A surface that mixes opposite charges, exposed backbone and greasy side chains poses a hard chemical problem: a binder must cover the nonpolar parts while replacing the water it strips from the polar ones. Here an antibody Fv faces such a site on a putative transmembrane protein from Alphaproteobacteria.

Target sequence: MLSALNTARRSDGQGPLVISESLCRAALSHARDLAGQGLVGHRGTDGSTPAMRAPRTGFDGRVLGEVVARAPDHEVSVLRDWLDQPESRAVLLDPQARQMGVARHVTPDGMGWWVLLVGTGGDQG

Starting antibody: VH: QVQLKESGPGLVAPSQSLSITCTVSGFSLTKQGVHWVRQPPGKGLEWLGIIDTDGVTFYDSALMSRLSISKDNSKSQVFLKMNSLQSTDTAMYYCASTVVKGNGYRTYWGQGTLVTVSA VL: DVLMTQTPLSLPVSLGDQASISCRSSQILHSGNDPNFLEWYLQKPGQSPKLLIYKISTRSSGVPDRFSGSGSGTDFTLKISGVEAEDLGVYYCFQSLVLPLTFGGGTQLEIK

The two are predicted to dock like this:
Amino acid sequence: MLSALNTARRSDGQGPLVISESLCRAALSHARDLAGQGLVGHRGTDGSTPAMRAPRTGFDGRVLGEVVARAPDHEVSVLRDWLDQPESRAVLLDPQARQMGVARHVTPDGMGWWVLLVGTGGDQG
Amino acid sequence: QVQLKESGPGLVAPSQSLSITCTVSGFSLTKQGVHWVRQPPGKGLEWLGIIDTDGVTFYDSALMSRLSISKDNSKSQVFLKMNSLQSTDTAMYYCASTVVKGNGYRTYWGQGTLVTVSA
Amino acid sequence: DVLMTQTPLSLPVSLGDQASISCRSSQILHSGNDPNFLEWYLQKPGQSPKLLIYKISTRSSGVPDRFSGSGSGTDFTLKISGVEAEDLGVYYCFQSLVLPLTFGGGTQLEIK
């Protein structure tokens, strides 16, 4: 995921992202929440937004955006689909973004629940 | 059902501190965050801050040096404290929470409490 | 901080008219693939604000279908078809994507 996204970012004239472990943990927590809801969206069942969830896992920067998906288990498809949609693409290619976190939760029916966060000014962990 | 109710001092002198209590019912403070919003008389809504389920707080940038939000989960109470009051802090003060219900969201507001800062 | 600018500040109408209220953000609100960050509130005189629209265009429970929301990027619109007396008051947009969360300045819907 990271390498492919950084290739797309370089092609767009943007700087590379690095993995934030804290953003990955926040992404995983939300992916599990989405699976429990059976819906994709940015709002948690507790009313939380991405910017509120990231500090829970120790991210000390600013969240710039989030993308979510419900899709079968292959990450190359998910990234391609996000990059093909203007609003998701804008999150992934944000000029200010420096860190990312990504997670997948797979339910027993084989469905993948994907969350990717981008941020800036954080500690990579 | 979901209810929020603010209780504040009414009249406060300049340079003193404001303390307001939001008492909630119909949901647990461990499951929903609570926002604070104020409205000066005849003016618009101003978001002040939030305390989330884990007790993490976020504040308005201009006011953050004077604001403190805390809570007591067992008493179902959220507290707003503001220091160094000025006449421009005269406002109706609200607490609010967004509750997920089924496929939608509802936002519940208290009735508000008027705080007047006057010599 | 994201500044939310509403126009007009005052909107006089006759009952039965269509009303349109604009909200513009100072930066692009990157929703990703869920618009759950842009809301509209109505505050009637002497009352607390009440949620009308969330997710840019989804009506809250009990809100009549004469209310509709739309928009993307920096430009968002609330429309009211066939204004009724109970619609009078001040309308606020609100963004919950970027901390600190911010309201628009308000639009007063009033009788001509």

Every structure and binding outcome below is predicted, and none is measured. Numbering is sequential along each chain, not by an antibody scheme.

At the start, heavy-chain D52 forms a salt bridge with target R56, and light-chain E39 forms one with target R43. Heavy-chain I50 and F58 cover target M52, while the first light-chain binding loop, CDR-L1, lies along target H42.

## Candidate 1

Heavy-chain T98Y with light-chain G32K has a strongly negative predicted effect. The original threonine grazes target R43 and G47, and the glycine sits near target H42 and V91. The mutant cannot be placed reliably, so crowding by either larger side chain is only a guess.

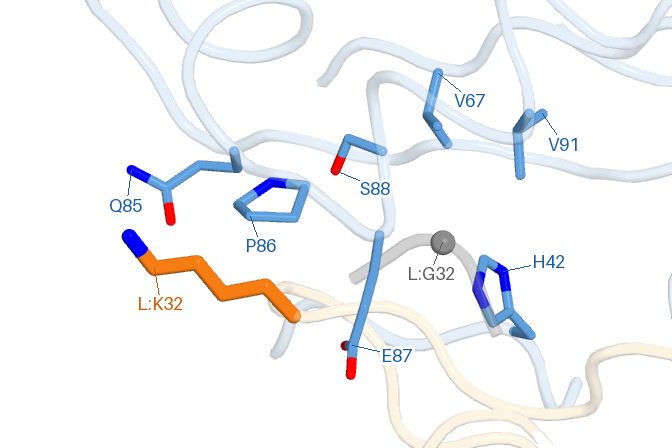
Light-chain G32K is overlaid on the earlier pose near target H42, E87 and V91, with the old residue gray, the new orange and the target blue. Throughout, dashed lines are the polar contacts of just the one model drawn; only those that persist from model to model count as bonds in the text.

## Candidate 2

With heavy-chain N103D and light-chain H30R and V98H, the modelled interaction gets stronger. Light-chain position 30 trades target A90 and V91 for E87, an acidic neighbor that plausibly suits arginine. The new aspartate rests more fully against target L39, while light-chain position 98 still has no consistent partner.

Elsewhere, heavy-chain G33 gains a backbone hydrogen bond with target D46, and light-chain packing extends over target H42 and M52, although CDR-L1 loses some hydrogen bonding. No single mutation can take the credit, and all three carry forward.

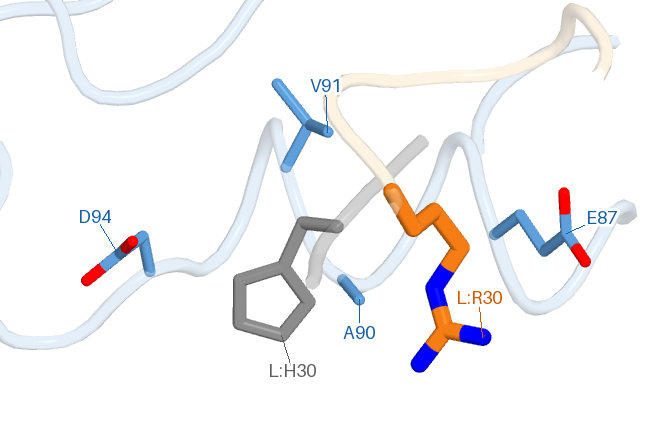
Light-chain H30R is shown with target E87, A90, V91 and D94.

## Candidate 3

The predicted effect of heavy-chain G33D is negative. The aspartate keeps the backbone bond to target D46 and adds a salt bridge to target R56, but it also brings its charge close to that of D46. Repulsion probably outweighs the new attraction, and glycine stays.

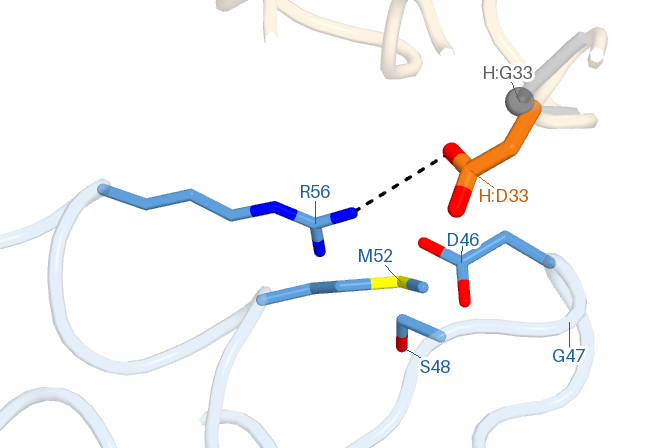
Heavy-chain G33D appears beside target D46, M52 and R56.

## Candidate 4

Light-chain D34E leaves the modelled interaction about the same. The longer side chain spreads its contact from target G41 to V40 and H42, keeping the backbone hydrogen bond to H42. This extra contact brings no evident benefit, so the best design so far stands.

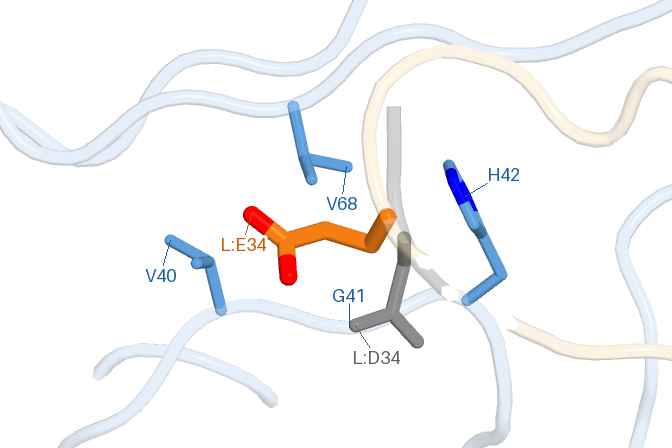
Light-chain D34E is shown with target V40, G41 and H42.

## Candidate 5

Heavy-chain I50F and T98I, together with light-chain G32A, make the modelled interaction much weaker. Beforehand, the isoleucine rests on target M52, while the threonine and glycine only brush the surface. No dependable complex emerges afterward. Each replacement adds bulk, which may matter, but the cause is unresolved.

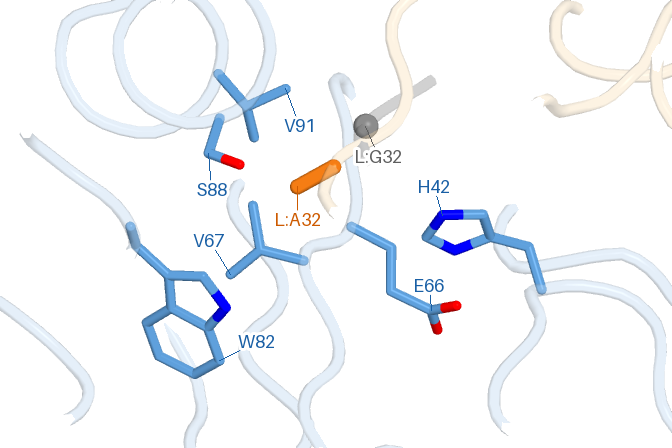
Light-chain G32A appears among target H42, E66, W82 and V91.

## Candidate 6

Combining heavy-chain H35V with light-chain S96W has a large negative predicted effect. Tryptophan lies against target H42, R43 and T49 but gives up serine's hydrogen bond to R43. The valine loses histidine's faint contact with target M52, and light-chain L101 leaves that methionine too. The bulky ring may disturb the fit, though either mutation could be responsible.

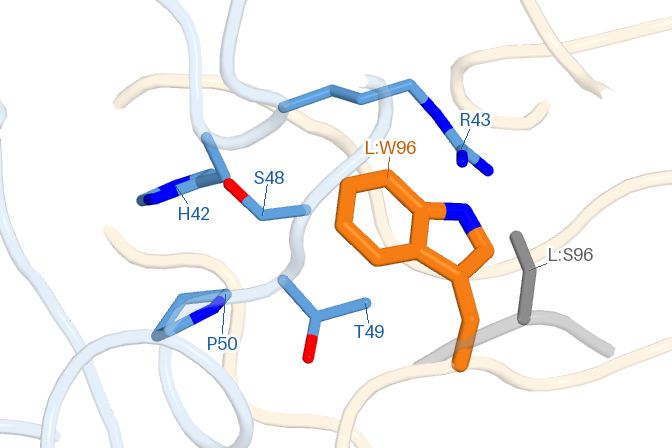
Light-chain S96W is shown with target H42, R43 and T49.

## Candidate 7

Heavy-chain Y105L strengthens the modelled interaction and joins the best design so far. Both residues lie against target R43, so the contacts do not explain the gain. Arginine has a nonpolar stem beneath its charged tip, and leucine may fit it more comfortably.

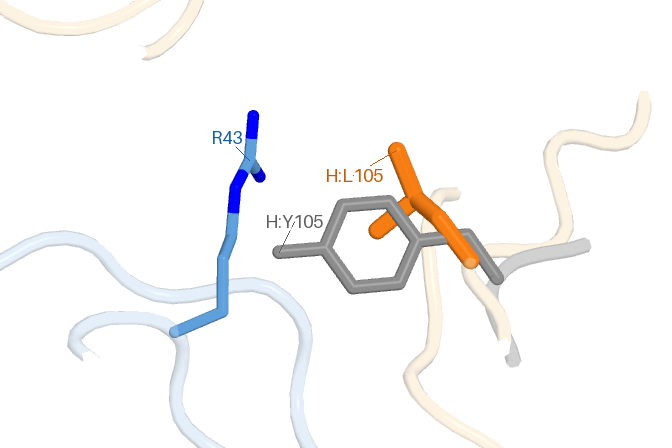
Heavy-chain Y105L sits beside target R43.

## Candidate 8

For heavy-chain F58L with light-chain R30H and L101I, the predicted effect is sharply negative. The original phenylalanine covers target M52 and P55, and the light-chain leucine also meets M52. The arginine has no persistent partner at this stage. Disturbed hydrophobic packing is a reasonable suspicion, but the mutant's placement is too uncertain to check it.

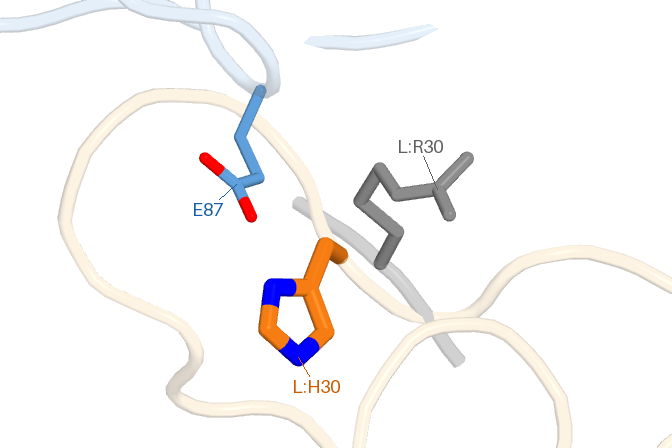
Light-chain R30H is shown near target E87.

## Candidate 9

Heavy-chain L105D weakens the modelled interaction. An acid beside target R43 looks attractive, yet the aspartate forms no salt bridge and hardly reaches the arginine that leucine lay against. This position seems to need nonpolar contact more than complementary charge, and leucine remains.

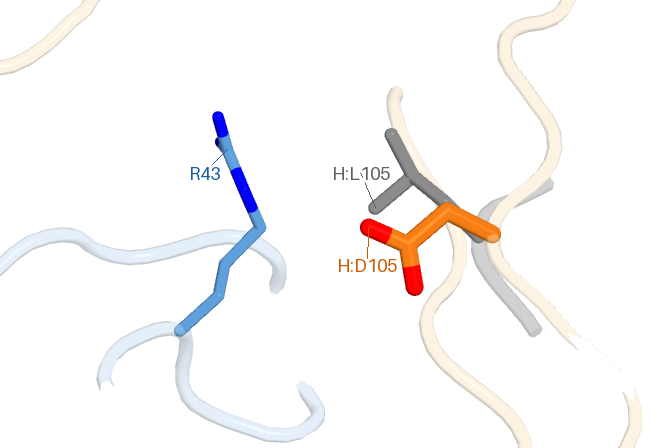
Heavy-chain L105D is shown with target R43.

## Candidate 10

Heavy-chain V99T with light-chain D34E has a positive predicted effect, and both carry forward. Valine only skims target T45, whereas the similarly sized threonine has a hydroxyl that bonds to its backbone. The glutamate again spans target V40, G41 and H42. Nearby, light-chain S31 switches its backbone bond from target H42 to E66.

Because D34E alone changes little in candidate 4, threonine is the likelier contributor, although that comparison uses an earlier design.

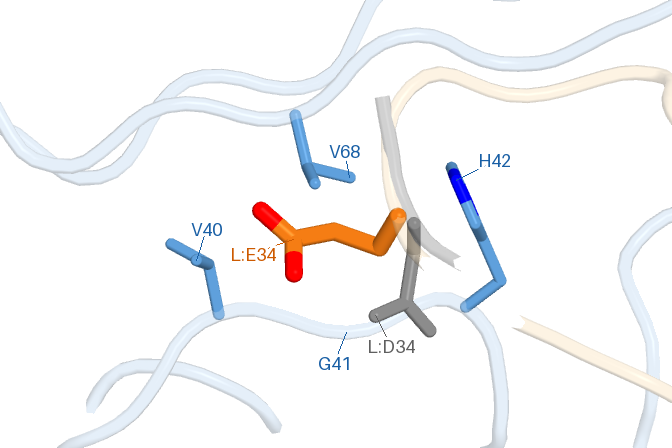
Light-chain D34E appears with target V40, G41, H42 and V68.

## Candidate 11

The predicted effect of light-chain S31N is roughly neutral. Asparagine adds contact with target G65 and preserves the bond to target E66. That bond joins two backbones, which may explain why the side chain matters little here. Serine is kept.

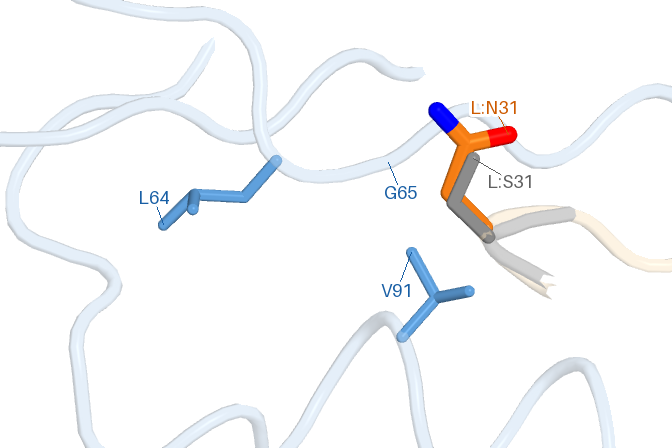
Light-chain S31N is shown near target L64, G65 and V91.

## Candidate 12

With heavy-chain I50M and T99I, the modelled interaction gets weaker. Isoleucine lacks a hydroxyl, so threonine's bond to the target T45 backbone disappears, and heavy-chain G33 loses its bond to target D46. The new methionine still meets target M52, but light-chain L99 and L101 no longer do. Both polar and nonpolar losses may contribute.

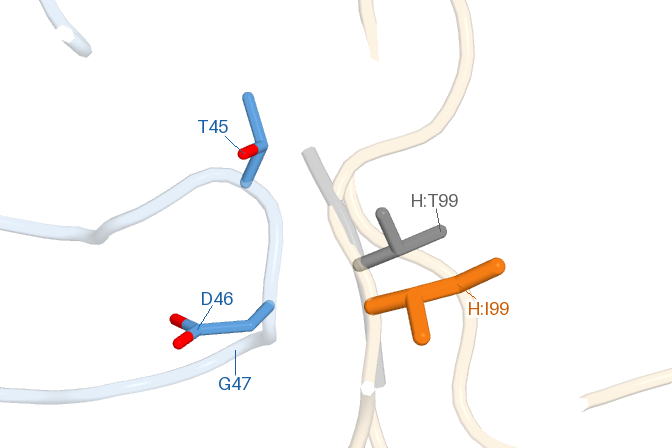
Heavy-chain T99I lies beside target T45, D46 and G47.

## Candidate 13

Heavy-chain D52L and L105S, with light-chain S96A, have a negative predicted effect. The new leucine touches target S48, M52 and R56 but cannot keep aspartate's salt bridge to R56, which passes to heavy-chain D54. Target R43 loses its packing from heavy-chain position 105 and its hydrogen bond from light-chain position 96. Heavy-chain T99 also releases target T45, leaving several possible causes.

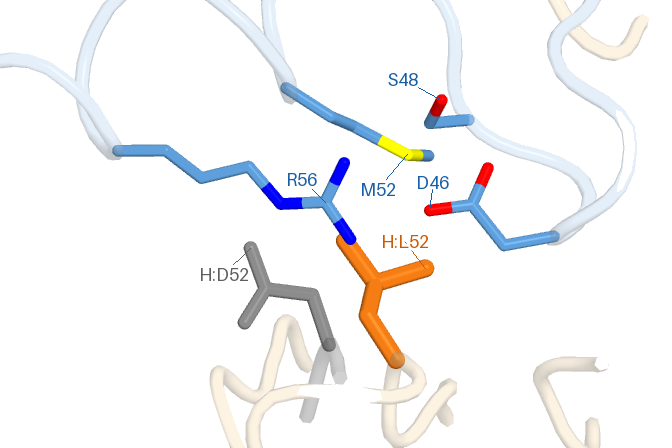
Heavy-chain D52L is shown with target D46, S48, M52 and R56.

## Candidate 14

Under heavy-chain D52L, K101R and L105S, the modelled interaction becomes far weaker. As in candidate 13, the bridge to target R56 shifts to heavy-chain D54, the serine fails to hold target R43, and the threonine bond to target T45 goes. Neither lysine nor arginine at heavy-chain position 101 engages the target consistently, so the larger drop is unexplained.

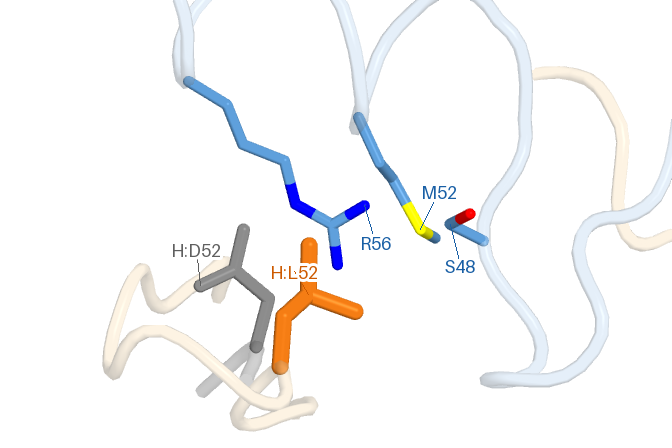
Heavy-chain D52L appears against target S48, M52 and R56.

## Candidate 15

Heavy-chain D52N with light-chain S31R and E39N gives a strongly negative predicted effect. The amides remove the charges that paired with target R56 and R43, while arginine replaces the serine next to target E66. Losing those salt bridges is a plausible cause, but there is no trustworthy structure to confirm it.

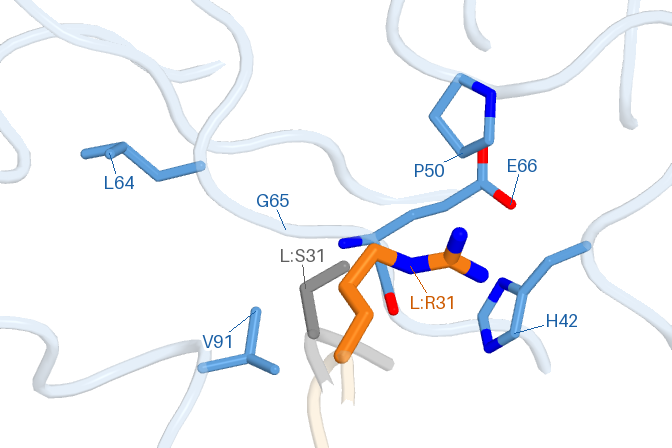
Light-chain S31R is overlaid on the earlier pose near target H42, G65 and E66.

## Candidate 16

Heavy-chain K101R alone leaves the modelled interaction essentially unchanged and is not adopted. Neither side chain has a lasting target contact. This points toward heavy-chain D52L and L105S as the main trouble in candidate 14, without separating them.

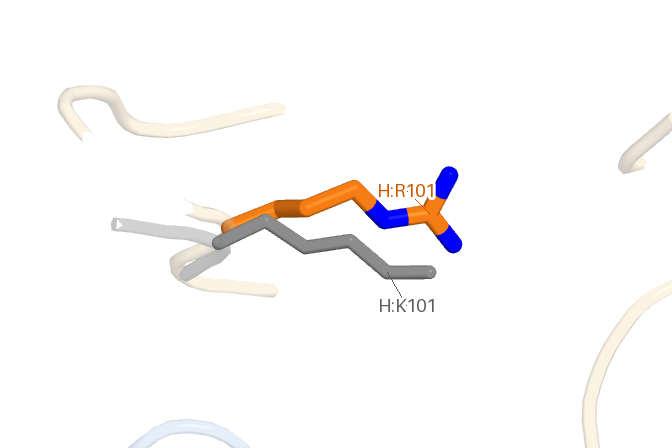
Heavy-chain K101R is shown with no target residue close enough to draw.

## Candidate 17

Light-chain S31L and S96A together have little predicted effect, and neither is kept. Leucine retains the backbone bond to target E66 and adds packing around target H42, P50 and G65, while alanine loses the hydrogen bond to target R43. Gain and loss may cancel, or both may be small.

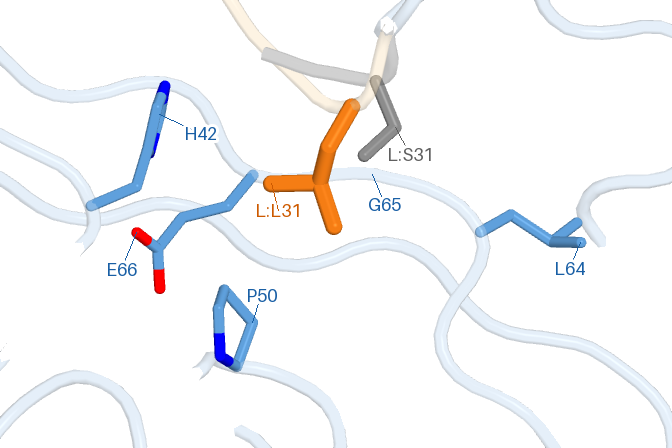
Light-chain S31L appears among target H42, P50, G65 and E66.

## The resulting design

Candidate 10 is the best overall, with a modelled interaction much stronger than at the start and a moderately confident interface. It carries heavy-chain V99T, N103D and Y105L, and light-chain H30R, D34E and V98H.

Final antibody: VH: QVQLKESGPGLVAPSQSLSITCTVSGFSLTKQGVHWVRQPPGKGLEWLGIIDTDGVTFYDSALMSRLSISKDNSKSQVFLKMNSLQSTDTAMYYCASTTVKGDGLRTYWGQGTLVTVSA VL: DVLMTQTPLSLPVSLGDQASISCRSSQILRSGNEPNFLEWYLQKPGQSPKLLIYKISTRSSGVPDRFSGSGSGTDFTLKISGVEAEDLGVYYCFQSLHLPLTFGGGTQLEIK

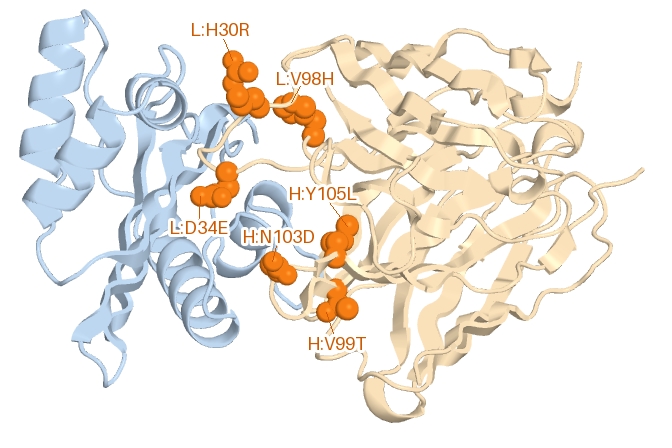
The final complex shows the target in pale blue and the antibody in pale orange, with mutated side chains as orange spheres.

The predictions favor acids at heavy-chain 52 and light-chain 39, facing target R56 and R43, and a hydrophobic cover for target M52 from heavy-chain I50 and F58 and light-chain L99 and L101. That evidence comes from contacts and combined mutations. More directly, they favor leucine over tyrosine or aspartate at heavy-chain 105, against target R43.

Along the backbone of target T45 and D46, they favor a small hydroxyl-bearing residue at heavy-chain 99 and glycine at heavy-chain 33. Light-chain R30 ends in a salt bridge with target E87, though its contribution is never isolated.

They argue against placing an acid beside target D46 and, less certainly, against removing the salt bridges or adding bulk at heavy-chain 98 and light-chain 32 and 96. At this site, extra contact alone does not reliably improve predicted binding.